The target is a bacterial thioredoxin domain-containing protein, and the chain shown may be just one domain of it. The site is a largely hydrophobic patch, formed by a short helical stretch and neighbouring loops that carry two tryptophans. The binder is a helical minibinder of 87 residues. All structures and changes in binding described here come from computation, with nothing measured in the lab.

Target sequence: MIPDYTESNFAGIEHGNGVAVIRFHAPWCEPCRRSEHLFDEAVTLFPAAVRAGKVNVMQAPVLAAKYAVWGLPVVLIFKDGREFARISGPQTASVFGEAVHDALL

Starting binder: NKHFDPEKMEKIIEEALKKFKKEGGDVEDFLLELFKEMLPMVSKKEEHLVKIAIYVHLFDYLKEKGMSEEEIREIIKKTYEKALKEQ

The two are predicted to dock like this:
Amino acid sequence: MIPDYTESNFAGIEHGNGVAVIRFHAPWCEPCRRSEHLFDEAVTLFPAAVRAGKVNVMQAPVLAAKYAVWGLPVVLIFKDGREFARISGPQTASVFGEAVHDALL
Amino acid sequence: NKHFDPEKMEKIIEEALKKFKKEGGDVEDFLLELFKEMLPMVSKKEEHLVKIAIYVHLFDYLKEKGMSEEEIREIIKKTYEKALKEQ
């Protein structure tokens, strides 16, 4: 459903055009586990052109370092391959939707 | 072998926090010593995961003690970088 990214397959996000919404998480992060459904629900409401993805920092420690990911969960919004916004912590679908709307402008 | 083990890292952080709560002291020194203990246990590419673990497990405590999110990020960054230099 929502694809998982690591260093090996993240190039499409960094070299692509348009908007991508990428959630960073860890299996041992309780706030991540509690809030995953909120992100999954928000993704169902994104326009079809918006890409969504997840990064497990245990599987992609170099990506987590590259984007200075410390607090979890965090959602990074990429526009044309560059970080446009970042949304820290558990958030509702409306917060993600507003940020995606802003990126599409 | 050096590798990041989440359960082991959590246990180290919890025990260190327990001791710090009892004995008191300077938060910066506490974080520096914690990094010095944990960083040698992981590979180079996993060093950032130690920073994440310390942030995730200590954030609520540091907020309760009156630190802002920005102050927490800055002190963790400062002590991480210092511990790396002193290795």

On the target, Pro61, Val62, Ala64 and Ala65 form the helical part of the site. The loops supply Trp28, Val57, Met58 and the run from Ala68 to Leu72, which includes Trp70.

The starting binder meets this surface mainly with helix 3, through His48, Leu49, Lys51, Ile52, Tyr55 and Val56. Near its N-terminus, Phe4 and Pro6 lie against the target's Trp28 and Met58, while Arg73 and Lys77 of helix 4 reach the target's Trp70. Each candidate is made from the running best and compared with it, and mutations always refer to the binder.

The first candidate is I52Y. Checked in silico, it looks like a large downgrade. The binder's Ile52 sits in the middle of helix 3, surrounded by the target's Trp28, Val57, Val69, Trp70 and Leu72. With tyrosine there, the binder cannot be placed reliably on the target. A long ring tipped with a hydroxyl is probably too bulky and too polar for this hydrophobic hollow.

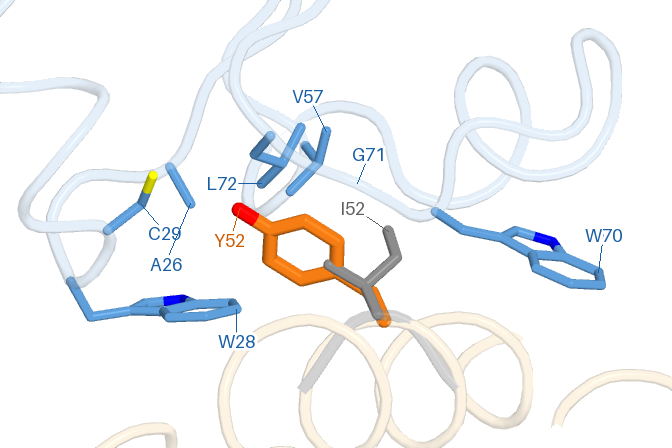
I52Y laid onto the earlier pose near Trp28, Val57, Trp70 and Leu72, with the old side chain in gray, the new one in orange and target residues in blue. These views use one predicted model apiece and draw its polar contacts as dashes; the description keeps to bonds found in a majority of the models.

All told, the L49R variant is predicted to bind much more weakly. Leu49, one turn earlier on the same helix, rests on the target's Val57 and Pro61, and the arginine version has no trustworthy pose. Neither of those target side chains can offset a charge, so burying one against them is likely to be costly.

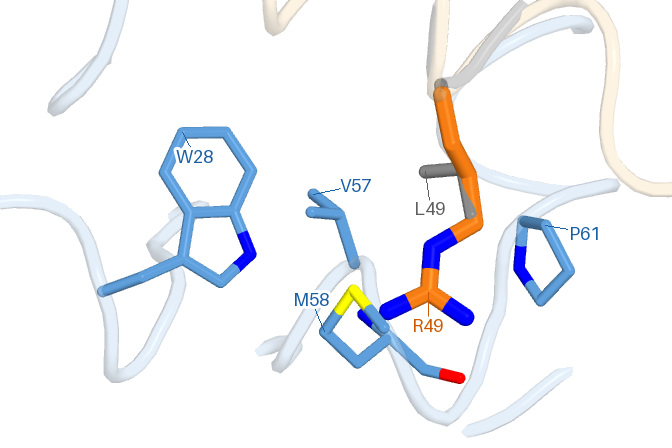
L49R overlaid on the earlier pose, beside the target's Val57, Met58 and Pro61.

Compared with the running best, the binder carrying F4L shows a large loss of predicted affinity. Phe4 lies in the binder's N-terminal loop, against the target's Trp28 and Met58. Leucine keeps the position hydrophobic, yet the complex becomes uncertain. The broad aromatic face may be what matters, since it suits both an indole ring and a methionine sulfur.

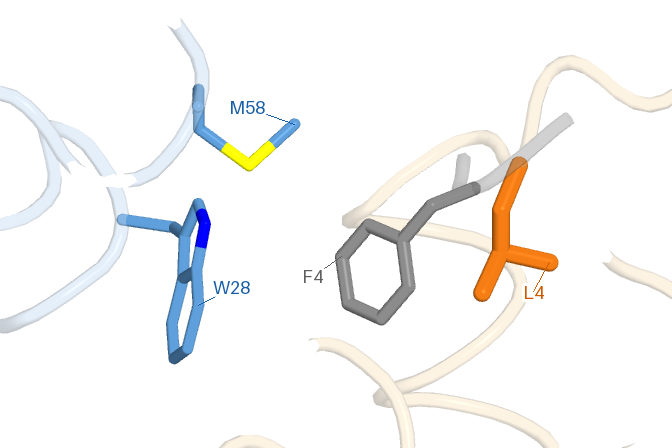
F4L superimposed on the earlier pose, with the target's Trp28 and Met58.

Next is A53M, which looks like an upgrade in silico. Ala53, on helix 3, only grazes the target's Trp28, whereas methionine reaches far enough to lie against it. The surroundings adjust: the binder's Val56 picks up Leu72 and its His57 picks up Trp28, while Phe4 lets go of Trp28 and Ile52 loses both Trp28 and Val57. A flexible, nonpolar chain covering the indole plausibly outweighs those losses. A53M is carried forward.

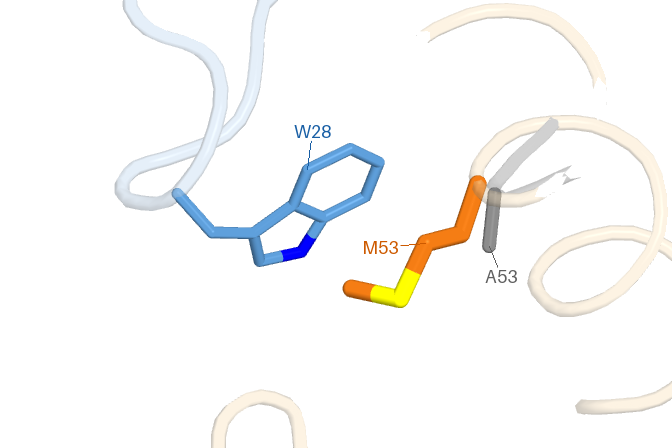
A53M next to the target's Trp28.

The L49K variant is expected to bind far more weakly. In the running best, Leu49 touches the target's Val57, Met58 and Pro61, and with lysine no dependable arrangement emerges. As with arginine, the likely trouble is a charged tip on a nonpolar surface.

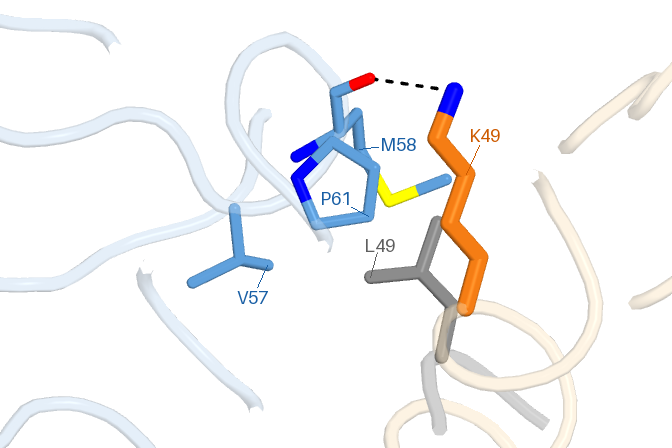
L49K with the target's Val57, Met58 and Pro61.

Against the running best, K45R brings a gain in predicted affinity. Lys45, at the start of helix 3, makes only glancing contact with the target's Pro61 and Val62, and arginine settles against both. The charge is unchanged, so the benefit may come from the extra reach and flat guanidinium group, which can cover surface at the rim while staying near water. K45R joins A53M in the running best.

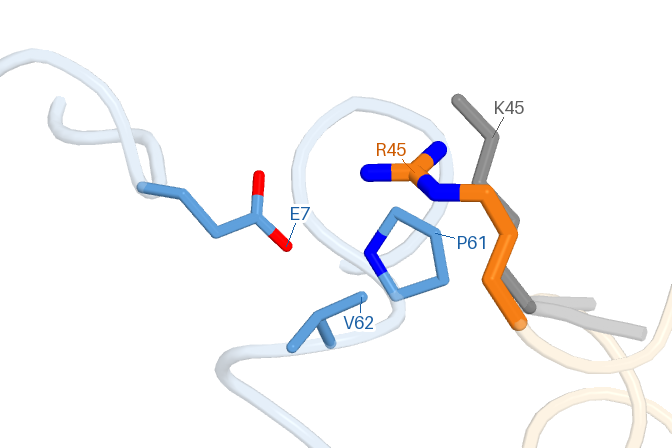
K45R near the target's Glu7, Pro61 and Val62.

Checked in silico, D29E looks like a wash. The binder's position 29 is on helix 2 and makes no lasting contact with the target as either aspartate or glutamate. Lengthening an acidic side chain away from the interface would be expected to do little, and the mutation is not kept.

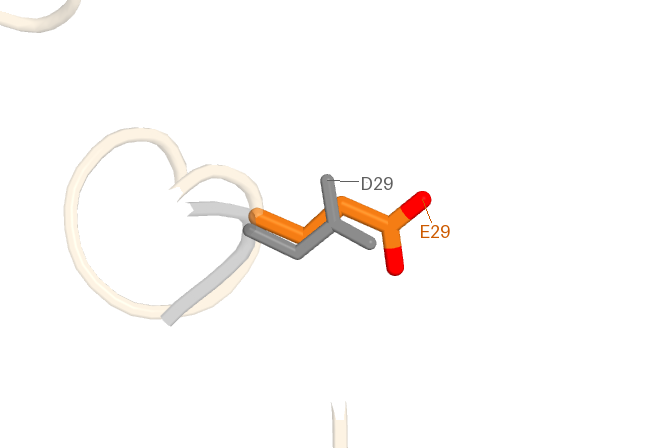
D29E, with no target residue close enough to be drawn.

Taken together, E46D/L49M gives much weaker predicted binding. Both positions are on helix 3, where Glu46 merely brushes the target's Pro61 and Leu49 leans on Val57 and Pro61. The double mutant has no reliable pose. Methionine lacks leucine's compact branch and aspartate is less comfortable in a helix than glutamate, but the two effects cannot be separated here.

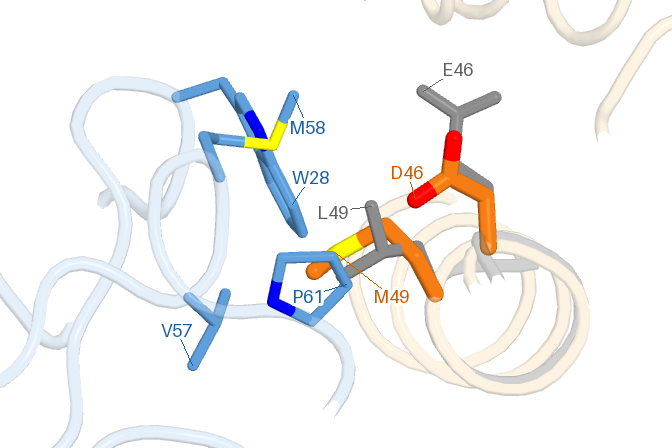
E46D/L49M with the target's Trp28, Val57, Met58 and Pro61.

With I52L, the binder shows a loss of predicted affinity. Leucine keeps isoleucine's contacts with the target's Val69, Trp70 and Leu72, and adds Val57 and Gly71. Elsewhere, the binder's His48 gains contact with Val69 and its Val56 with Cys29, but His57 loses Trp28 and Ile76 loses Trp70. Moving the branch along the side chain may shift the binder enough to loosen its hold on both tryptophans. Touching more residues does not necessarily mean fitting better.

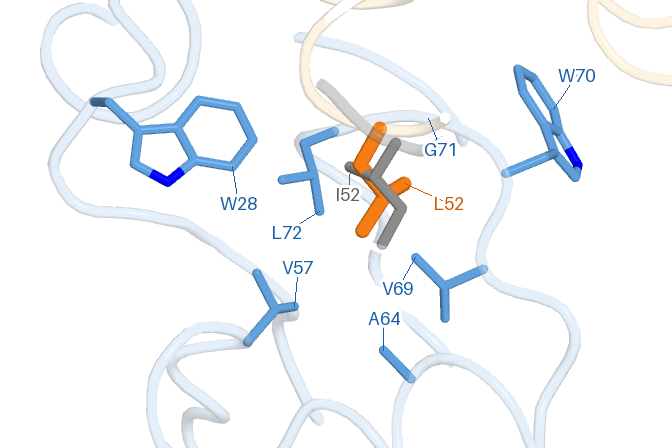
I52L among the target's Trp28, Val57, Val69, Trp70 and Leu72.

In the computed comparison, H48F looks like a major downgrade. His48, on helix 3, lies against the target's Ala64, Ala65 and Ala68 and hydrogen bonds to the backbone of Ala64 and Val69. Phenylalanine occupies much the same spot but has no ring nitrogens, so those bonds disappear. The target's backbone groups are probably left covered without a partner, which nonpolar contact cannot repay.

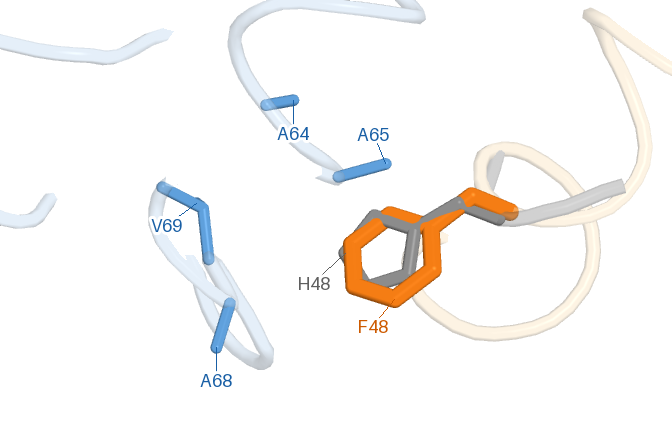
H48F with the target's Ala64, Ala65, Ala68 and Val69.

Overall, the L49F variant is modelled to bind much more weakly. The ring keeps leucine's contacts with the target's Val57 and Pro61 and also reaches Met58. However, the binder's Pro6 loses Met58, Arg45 loses Val62 and Ile52 loses Trp70. The larger side chain seems to act as a wedge, easing other parts of the binder off the surface.

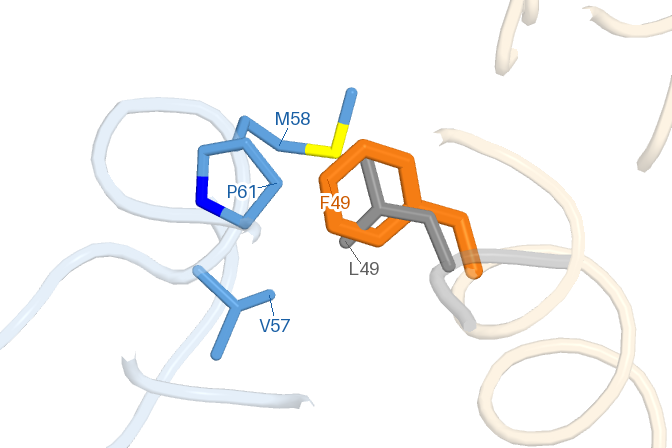
L49F against the target's Val57, Met58 and Pro61.

Relative to the running best, L49I lowers predicted affinity. Isoleucine touches the same target residues, Val57 and Pro61, so the contacts do not explain the drop. Since the two side chains match in size and hydrophobicity, position 49 appears sensitive to shape as well.

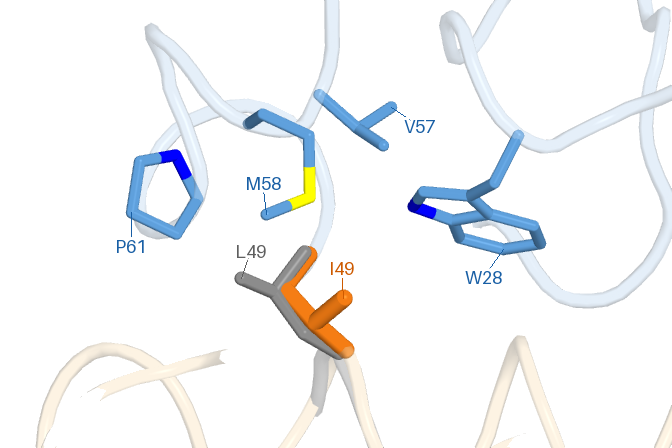
L49I with the target's Trp28, Val57, Met58 and Pro61.

Tested in silico, I52Y/Y55L looks like a steep downgrade. Beforehand, Ile52 contacts the target's Val69, Trp70 and Leu72, and Tyr55, a turn further along, covers Trp70 and Gly71. Afterwards the binder's placement is uncertain. I52Y did the same alone in the starting design, so it may be sufficient here. The smaller residue at 55 does not rescue it, and its own effect remains unknown.

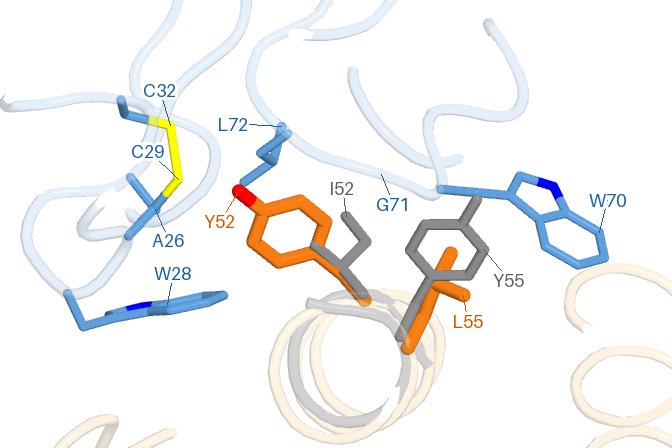
I52Y/Y55L laid onto the earlier pose, near the target's Trp28, Trp70, Gly71 and Leu72.

All told, E10Q/L49F is predicted to bind far more weakly. Glu10, on helix 1, skims the target's Trp28, and glutamine makes no steady contact. Phe49 again adds Met58 to Val57 and Pro61, and again the binder's Pro6 loses Met58 and Arg45 loses Val62, although Phe4 regains Trp28. The resemblance to L49F alone points to the phenylalanine as the main cause.

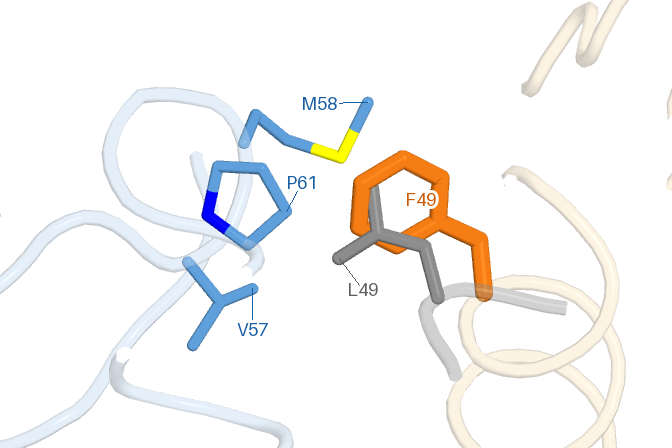
The L49F mutation of this pair, with the target's Val57, Met58 and Pro61.

Compared with the running best, the binder carrying K51G/Y55H shows a large gain in predicted affinity. Both positions are on helix 3, facing the target's Trp70. Glycine gives up most of lysine's contact with that ring, while histidine keeps tyrosine's contacts with Trp70 and Gly71. The binder's His48 and Tyr80 now reach Trp70 too, and Phe4 returns to Trp28 as His57 leaves it.

One reading is that two smaller side chains let Trp70 nestle more closely between helices 3 and 4. Neither mutation is tried alone, so the credit belongs to the pair, and both are carried forward.

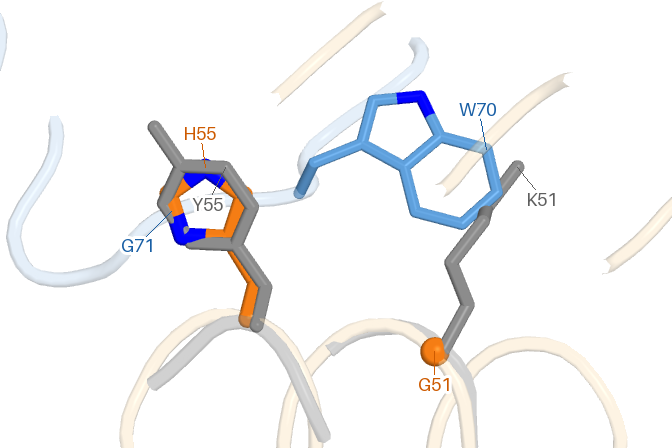
K51G/Y55H around the target's Trp70 and Gly71.

The E46D/Y80P candidate looks like a downgrade in silico. Position 46 only brushes the target's Pro61 with either acid. On helix 4, replacing Tyr80 with proline removes a contact with Trp70, and the binder's Phe4 also slips off Trp28. Losing an aromatic partner for Trp70 while putting proline in a helix is the likelier explanation, though E46D may contribute.

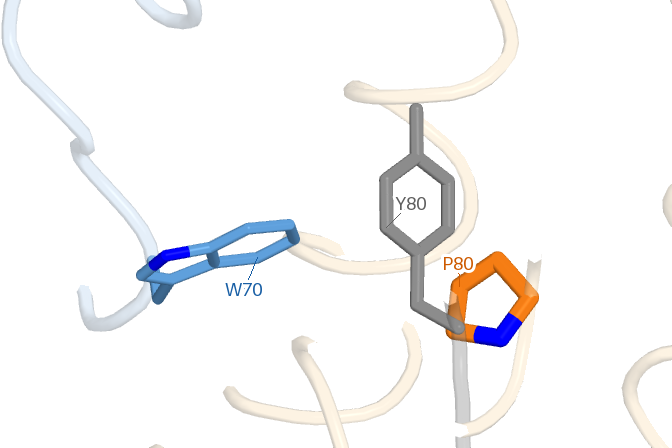
The Y80P mutation of this pair, with the target's Trp70.

On balance, the G51P variant is predicted to bind about the same. Proline makes real contact with the target's Trp70, which glycine hardly reaches, but the binder's Ile52 loses Val57 and Ile76 loses Trp70. These changes may cancel, suggesting that position 51 accepts a compact residue other than glycine. The running best keeps Gly51.

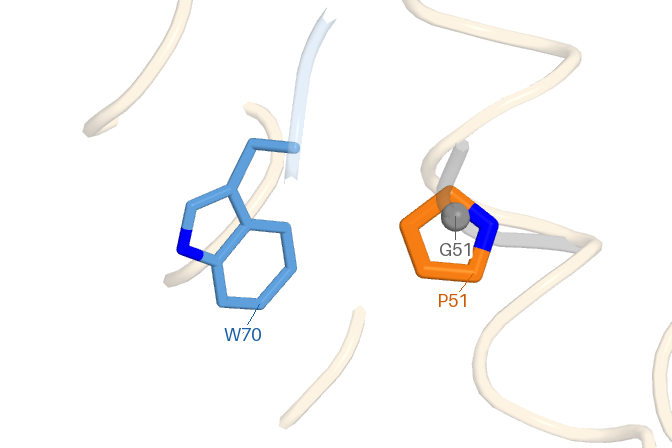
G51P beside the target's Trp70.

The best design overall carries K45R/K51G/A53M/Y55H. Its modelled interface is confident, and it is predicted to bind much more strongly than the starting design.

Final binder: NKHFDPEKMEKIIEEALKKFKKEGGDVEDFLLELFKEMLPMVSKREEHLVGIMIHVHLFDYLKEKGMSEEEIREIIKKTYEKALKEQ

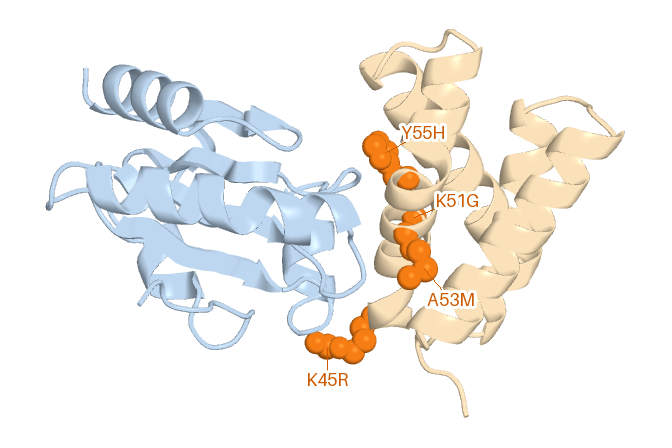
The final complex, with the target in pale blue, the binder in pale orange and the side chains that differ from the start as orange spheres.

For this target, the predictions favor a closely fitted hydrophobic centre on helix 3. That means leucine at binder position 49, against the target's Val57 and Pro61, and isoleucine at 52, among Val57, Val69, Trp70 and Leu72. Beside them, position 48 does better with histidine, which in the final design hydrogen bonds to the backbone of the target's Val69.

They also favor enclosing both target tryptophans. Trp28 is covered by the binder's aromatic Phe4 and by Pro6, Val56 and a long, nonpolar Met53. Trp70 does best with a compact residue at binder position 51 paired with histidine at 55, backed by Arg73, Ile76, Lys77 and Tyr80 from helix 4. At the rim, arginine is preferred to lysine at 45, next to the target's Val62.

The changes to avoid, on these predictions, are charge or extra bulk at 49, tyrosine at 52, a nonpolar ring at 48, leucine in place of the ring at 4 and probably proline at 80. Even exchanging leucine and isoleucine at 49 or 52 costs predicted affinity, while the gains come from the positions bordering that centre.